A nanobody against a Neisseria DNA-binding protein

This site mixes charged side chains with aromatic and aliphatic ones on a largely helical surface. A binder must cover the greasy parts while repaying each charge it shields from water with a salt bridge or hydrogen bond. The target is a DNA-binding protein from Neisseria, possibly just one domain of it.

Target: MRRQAIDFKPLPYPQTPETAAAWFRKHGVCKAHWARYFGFERTVVEHLLRGKLKGNYGQSHEAAVKLGLKESV

Starting nanobody: QVQLVESGGGLVQAGGSLRLSCAVSGRTSDILEVGWFRQAPGKEREFVAGIFWRTGRTYVADSAKGRFTISRDNAKNSVYLQMDSLKPEDTALYYCAAADLNSDGFSGEPEEYAYWGQGTQVTVSS

In silico complex, binder last:
Amino acid sequence: MRRQAIDFKPLPYPQTPETAAAWFRKHGVCKAHWARYFGFERTVVEHLLRGKLKGNYGQSHEAAVKLGLKESV
Amino acid sequence: QVQLVESGGGLVQAGGSLRLSCAVSGRTSDILEVGWFRQAPGKEREFVAGIFWRTGRTYVADSAKGRFTISRDNAKNSVYLQMDSLKPEDTALYYCAAADLNSDGFSGEPEEYAYWGQGTQVTVSS
């Protein structure tokens, strides 16, 4: 039996808050499922996508990298 | 689907500690998050703490910060809420809840969790 596994992907770098938000719509990906899959709180992802958070440290940096807003090292 | 069973509730004096357990069974590979909620008489159900299933990252409501810790035993598919420095206002029925792909919205709101346990009572006496 082949069962489809949950397998969300990071967004490709580079993104702006605007293009990242659009990416979810373009690919039919639920932001809430994506965030929970990668372990990110609602306010962190929402603020990053609205350009209200810089994503410099901790969870916000990890989320910014996965959203393609910052380059991974 | 997913079943959740809470245990560990009881009566405890203020300043004491209690550890709640949530046994998670069924199709656990589809779970995205497990959270603890509580409801005191006459109040709305309130978020306490959550743990993201795949990454193990945790987050805690402001009212519980510094006193409560959520954790997971990956081998047993159990989620725990360690409650320290308990106060009478922590008295409530405590629920665990799970979100999977059938859950909408972000974490922290009760309507965003598809599966719920029966609850376990915590009573903190002064």

All structures and binding changes here come from computation, not measurement. Numbering runs sequentially along each chain rather than following an antibody scheme. Substitutions are always in the binder, and each step builds on the running best.

Step 1. In the binder's CDR3 loop, Phe106 lies against target Lys31, Ala32, Ala35, Arg42 and Glu46, while Glu109 forms a salt bridge with Arg42. Should Phe106→Tyr + Glu109→Arg bind worse than the starting design?

Prediction: Yes, worse, with no reliable binding geometry. Arg109 may repel target Arg42, though either substitution could be responsible.

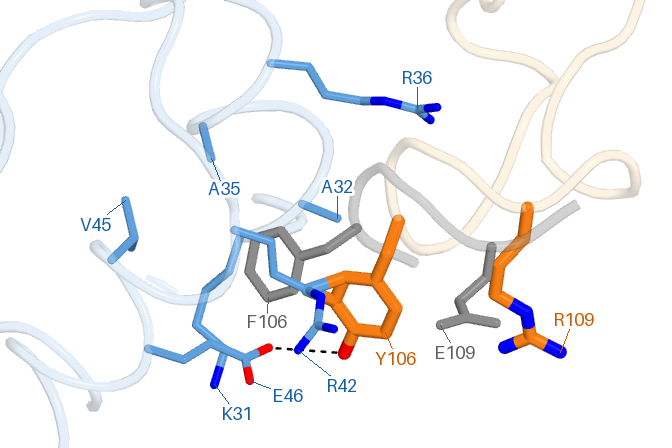
Phe106→Tyr + Glu109→Arg near target Arg42 and Glu46, with old side chains gray, new ones orange and target residues blue. In every panel, a dashed line is a polar contact in that particular model; the text counts only contacts that most of the models share.

Step 2. In CDR2, Arg54 rests on target Tyr37 and hydrogen-bonds to its backbone. Arg57 bonds to the target's Gly39 backbone, touches Gln59 and pairs with Glu62. Does Arg54→Ile + Arg57→Tyr improve affinity?

Prediction: No, affinity drops sharply, and the placement is uncertain. Losing the arginines' charge and reach is a plausible cause.

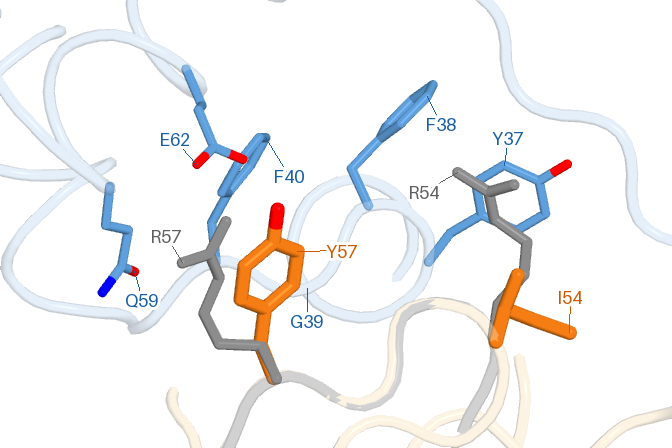
Arg54→Ile + Arg57→Tyr overlaid on the earlier pose, near target Tyr37, Gly39 and Glu62.

Step 3. Tyr59 in CDR2 leans on target Glu41, and Ser107 in CDR3 grazes Arg36 and Arg42. Could Tyr59→Ser + Ser107→Gly weaken the interaction?

Prediction: Unlikely; it should strengthen it greatly, and both substitutions carry forward. Ser59 only brushes Glu41, and Gly107 only brushes Arg36. The backbone of binder Asp104 gains a hydrogen bond to Arg36, while Phe52 loses its packing on target Phe40 and Ala99 eases off Arg36. Smaller residues may let the loops settle, but neither can be credited alone.

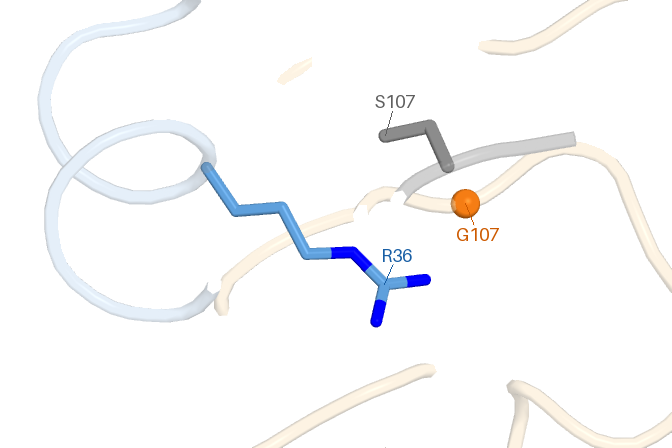
Ser107→Gly beside target Arg36.

Step 4. Leu32 in CDR1 covers target His33, Arg36 and Tyr37. Leu101 in CDR3 covers Ile6, Phe8 and His33, with a backbone bond to His33. Would Leu32→Asp + Leu101→His leave binding unaffected?

Prediction: No, binding would drop steeply, with no dependable pose. Polar replacements probably suit this greasy patch poorly.

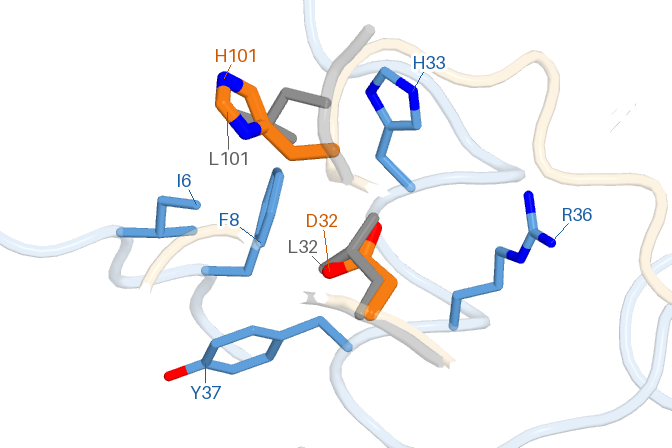
Leu32→Asp + Leu101→His overlaid on the earlier pose, near target Ile6, Phe8, His33 and Tyr37.

Step 5. In CDR3, Gly107 skims target Arg36 and the Glu112 backbone hydrogen-bonds to it. Should Gly107→Thr + Glu112→Ser bind worse than the running best?

Prediction: Yes, worse. Ser112 keeps the backbone bond, Thr107 and Ser59 engage target Glu41, and Ala99 returns to Arg36, but Asp104 loses its bond there. Loop shape, or negative charge near Arg36, may matter more than the added contacts.

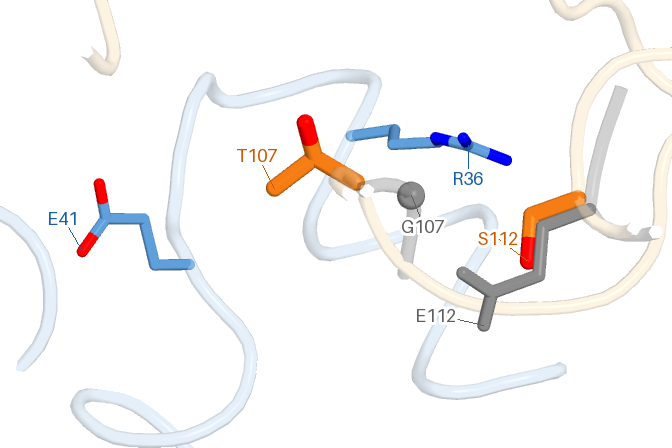
Gly107→Thr + Glu112→Ser near target Arg36 and Glu41.

Step 6. Arg54 rests on target Tyr37, and Phe106 sits among Lys31, Ala32, Ala35 and Arg42. Does Arg54→Lys + Phe106→Ser improve affinity?

Prediction: No, it falls a long way, and no trustworthy complex emerges. Serine probably leaves the ring's space unfilled, while lysine keeps arginine's charge but lacks its flat end.

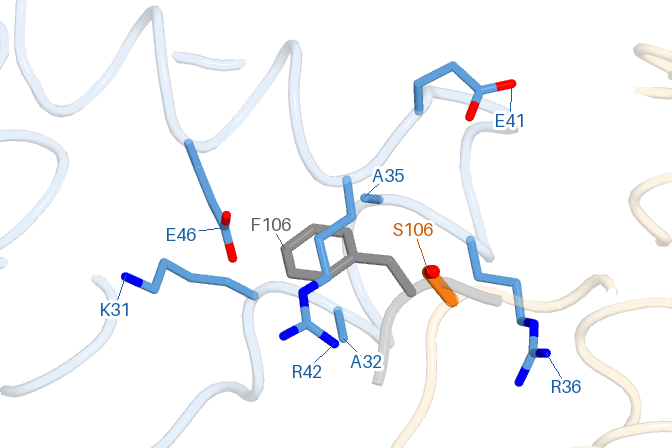
Phe106→Ser near target Lys31, Ala32, Ala35 and Arg42.

Step 7. Phe106 also bonds through its backbone to target Arg36, which Gly107 lightly touches. Could Phe106→Gly + Gly107→Ser weaken the interaction?

Prediction: Yes, severely, leaving the pose unresolved. Removing the ring likely sacrifices packing, and moving the glycine may reshape the loop.

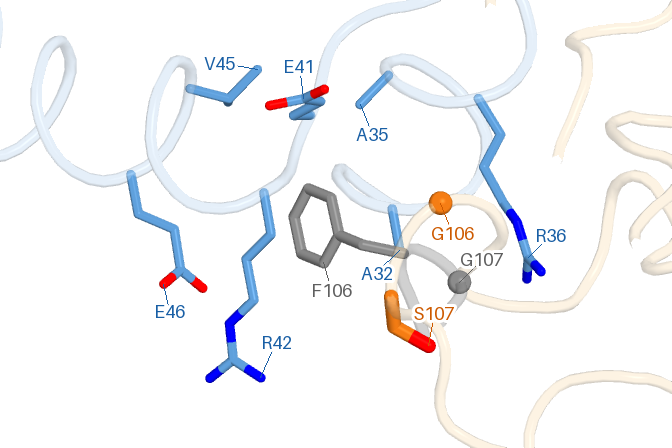
Phe106→Gly + Gly107→Ser overlaid on the earlier pose, near target Ala35, Arg36 and Arg42.

Step 8. Arg54 still meets target Tyr37, and Phe106 the surface around Ala35. Would Arg54→Asn + Phe106→Tyr leave binding unaffected?

Prediction: No, binding would drop heavily, without a credible pose. Asparagine may be too short to cover Tyr37, although its effect is not isolated.

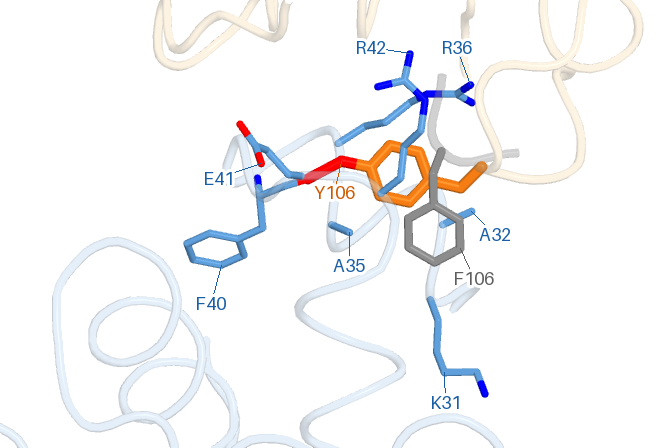
Phe106→Tyr near target Ala35, Arg36 and Arg42.

Step 9. Asp30 in CDR1 contacts target Ile6, and Ala99 in CDR3 just reaches Arg36. Should Asp30→Phe + Ala99→Tyr bind worse than the running best?

Prediction: Yes, much worse. Phe30 meets target Ala5, Tyr99 presses on His33 and Arg36, and Arg57 packs against Gly39. However, Leu101 loses its backbone bond to His33, and binder Arg27 leaves the like-charged target Arg3. The added bulk may disturb the fit.

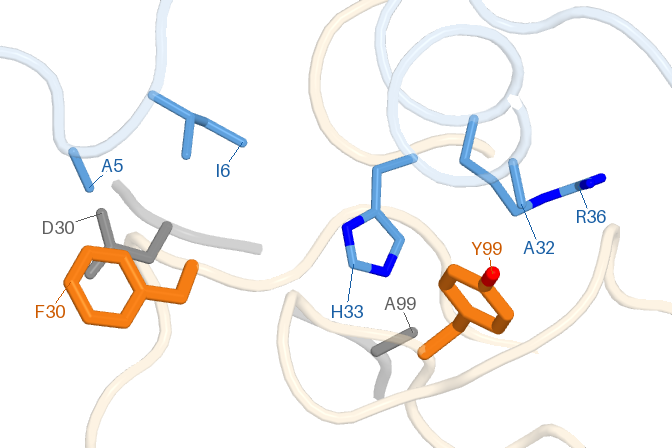
Asp30→Phe + Ala99→Tyr near target Ala5, Ile6, His33 and Arg36.

Step 10. Arg57 links target Gly39, Gln59 and Glu62, while Ser59 of the binder grazes Glu41. Does Arg57→Gly + Ser59→Tyr improve affinity?

Prediction: No, it drops sharply, and the geometry is unreliable. The starting design accommodates Tyr59, so suspicion falls mainly on losing the arginine.

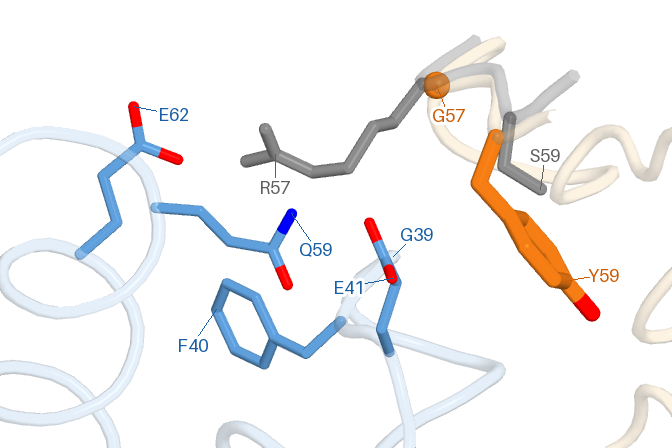
Arg57→Gly + Ser59→Tyr near target Gly39, Glu41 and Glu62.

Step 11. Leu32 covers target His33, Arg36 and Tyr37, and Phe106 adjoins Ala35 and Arg42. Could Leu32→Lys + Phe106→Tyr weaken the interaction?

Prediction: Yes, greatly, with no convincing placement. Lysine would bring positive charge near target Arg36, a possible source of repulsion.

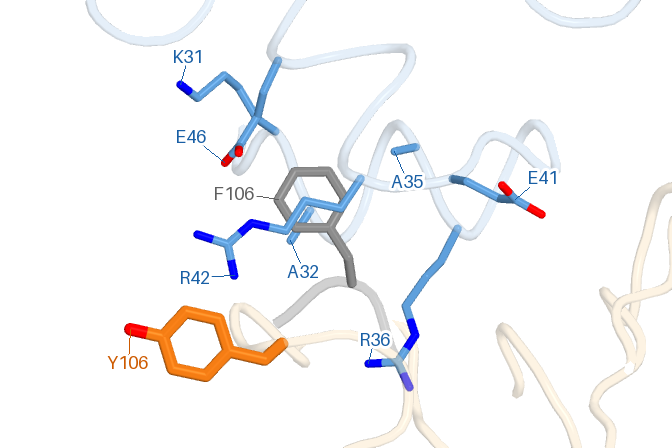
Phe106→Tyr overlaid on the earlier pose, near target Ala35, Arg36 and Arg42.

Step 12. Glu33 in CDR1 forms a salt bridge with target Arg36, and Phe106 packs against Lys31, Ala32, Ala35 and Arg42. Would Glu33→Asp + Phe106→Tyr leave binding unaffected?

Prediction: No, binding would rise, and both substitutions carry forward. Asp33 keeps the salt bridge. Tyr106 keeps the ring's contacts and hydrogen-bonds to target Glu46, though Leu101 loses its backbone bond to His33. The new hydroxyl plausibly helps, which suggests that tyrosine's earlier setbacks stem from its partner substitutions, or that it needs Asp33.

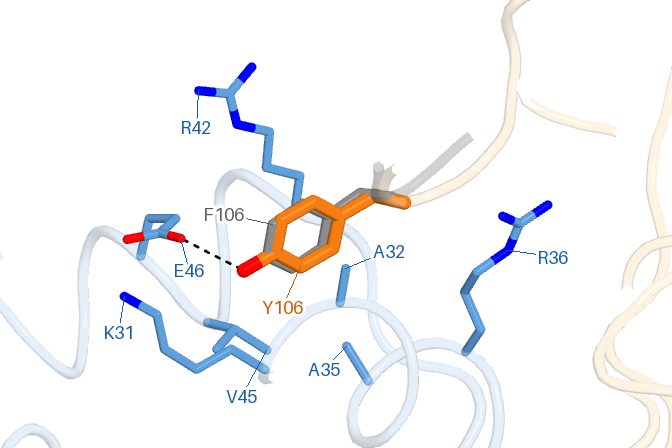
Phe106→Tyr near target Ala35, Arg42 and Glu46.

Step 13. Ser29 in CDR1 brushes target Ile6, and Tyr113 in CDR3 brushes Arg36. Should Ser29→Asn + Tyr113→His bind worse than the running best?

Prediction: Yes, worse. The same faint contacts remain, so they do not explain the loss.

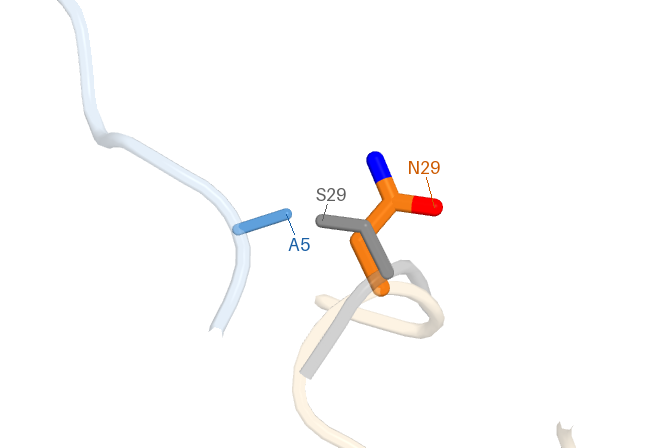
Ser29→Asn near target Ala5.

Step 14. Arg57 pairs with target Glu62, and Tyr106 hydrogen-bonds to Glu46. Does Arg57→Thr + Tyr106→Phe improve affinity?

Prediction: No, it plunges, and the pose is doubtful. Both glutamates would lose their polar partners. Since earlier designs accommodate Phe106, Thr57 is the stronger suspect.

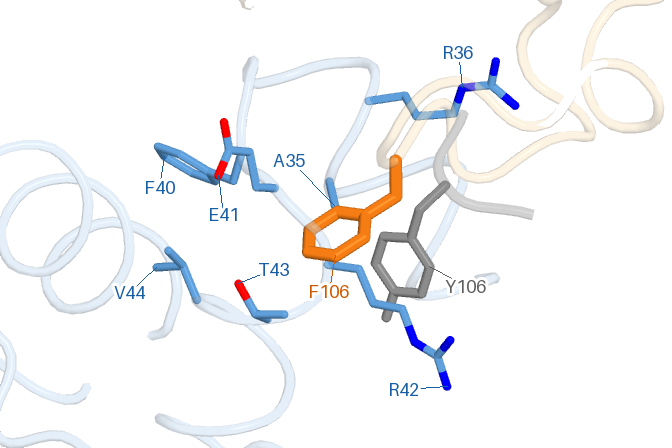
Tyr106→Phe overlaid on the earlier pose, near target Ala35, Arg36 and Arg42.

Step 15. Arg57 reaches target Gly39 and Glu62, and the Glu112 backbone bonds to Arg36. Could Arg57→Thr + Glu112→Phe weaken the interaction?

Prediction: Yes, drastically, with no secure pose. Threonine probably cannot bridge Gly39 and Glu62, and Phe112 removes a negative charge near Arg36.

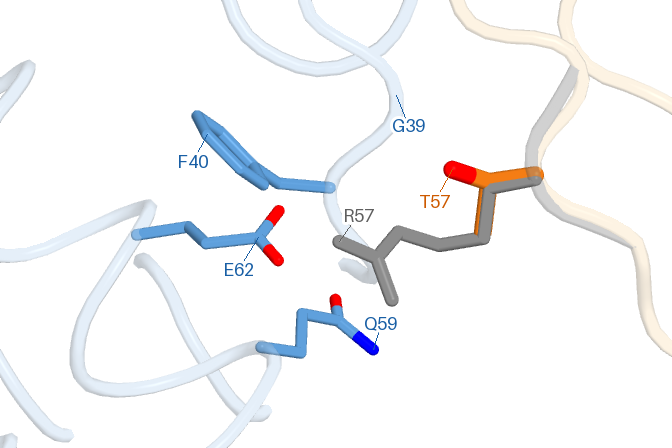
Arg57→Thr overlaid on the earlier pose, near target Gly39, Gln59 and Glu62.

Step 16. Arg57 contacts target Gly39, Gln59 and Glu62, whereas Tyr113 only skims Arg36. Would Arg57→Leu + Tyr113→Met leave binding unaffected?

Prediction: No, binding would drop steeply. Met113 still skims Arg36, but Leu57 merely grazes target Phe38 and Gly39. The missing salt bridge and hydrogen bond are the likeliest explanation.

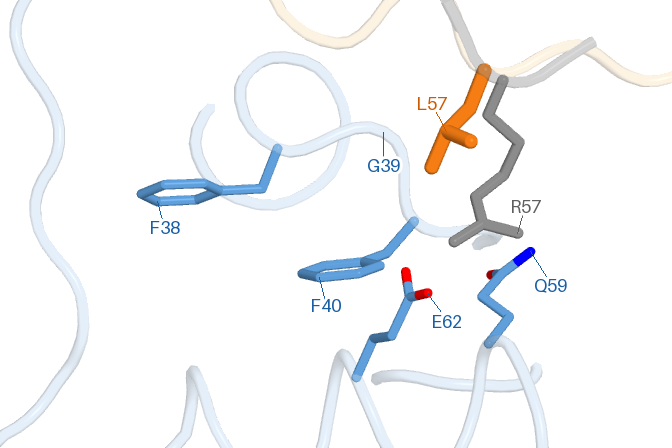
Arg57→Leu near target Phe38, Gly39 and Glu62.

Step 17. Asp33 pairs with target Arg36, which also bonds to the backbone of Gly105 in CDR3. Should Asp33→Glu + Gly105→Ser bind worse than the running best?

Prediction: Yes, far worse, and the arrangement is uncertain. Glu33 makes the salt bridge in earlier designs, so serine crowding or straining the loop seems the likelier cause.

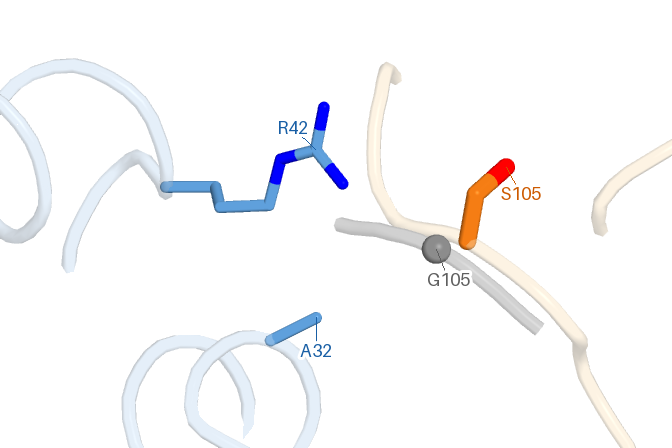
Gly105→Ser near target Ala32 and Arg42.

Step 18. Leu32 now covers target Ile6 as well as His33, Arg36 and Tyr37, and Tyr106 extends to Glu46. Does Leu32→Ile + Tyr106→His improve affinity?

Prediction: No, it drops sharply, with no reliable pose. Isoleucine branches differently and histidine is smaller than tyrosine, so either could spoil a close fit.

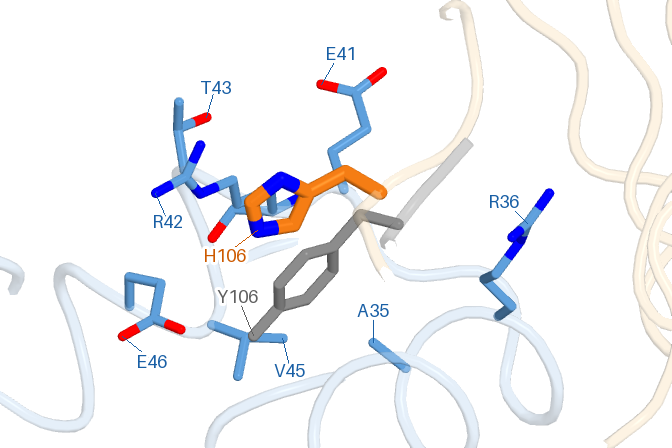
Tyr106→His overlaid on the earlier pose, near target Ala35, Arg42 and Glu46.

The best design overall comes from step 12 and carries Glu33→Asp + Tyr59→Ser + Phe106→Tyr + Ser107→Gly. It is predicted to bind far better than the start, with a confidently modelled interface.

Final nanobody: QVQLVESGGGLVQAGGSLRLSCAVSGRTSDILDVGWFRQAPGKEREFVAGIFWRTGRTSVADSAKGRFTISRDNAKNSVYLQMDSLKPEDTALYYCAAADLNSDGYGGEPEEYAYWGQGTQVTVSS

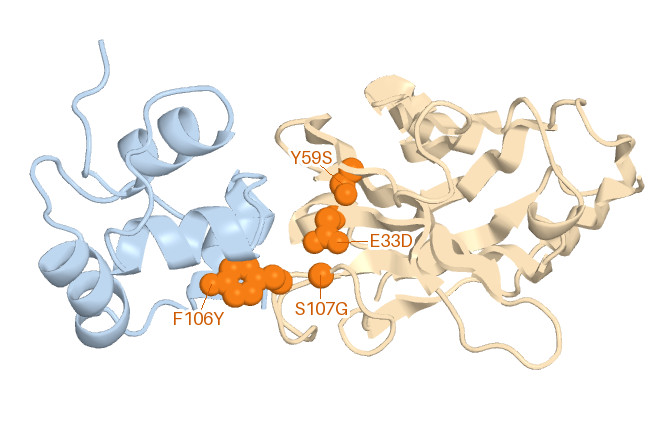
The final complex, with the target pale blue, the binder pale orange and side chains that differ from the start as orange spheres.

Because substitutions come in pairs, preferences at single positions remain inferences. The predictions favor surrounding target Arg36 with an acid at binder position 33 and backbone hydrogen bonds from Asp104, Gly105, Tyr106 and Glu112. They favor leucines at 32 and 101 over the target's Ile6, Phe8, His33 and Tyr37, and a six-membered aromatic ring at 106, with tyrosine able to reach Glu46. In CDR2 they favor Arg54 against target Tyr37 and Arg57 bridging Gly39 and Glu62. They also favor small residues at 59 and 99 and glycines at 105 and 107. The changes they suggest avoiding are replacing either of those arginines, putting charge at 32, shrinking the ring at 106, adding bulk at 30 and 99, and removing the acids at 109 and 112 that face the target's arginines.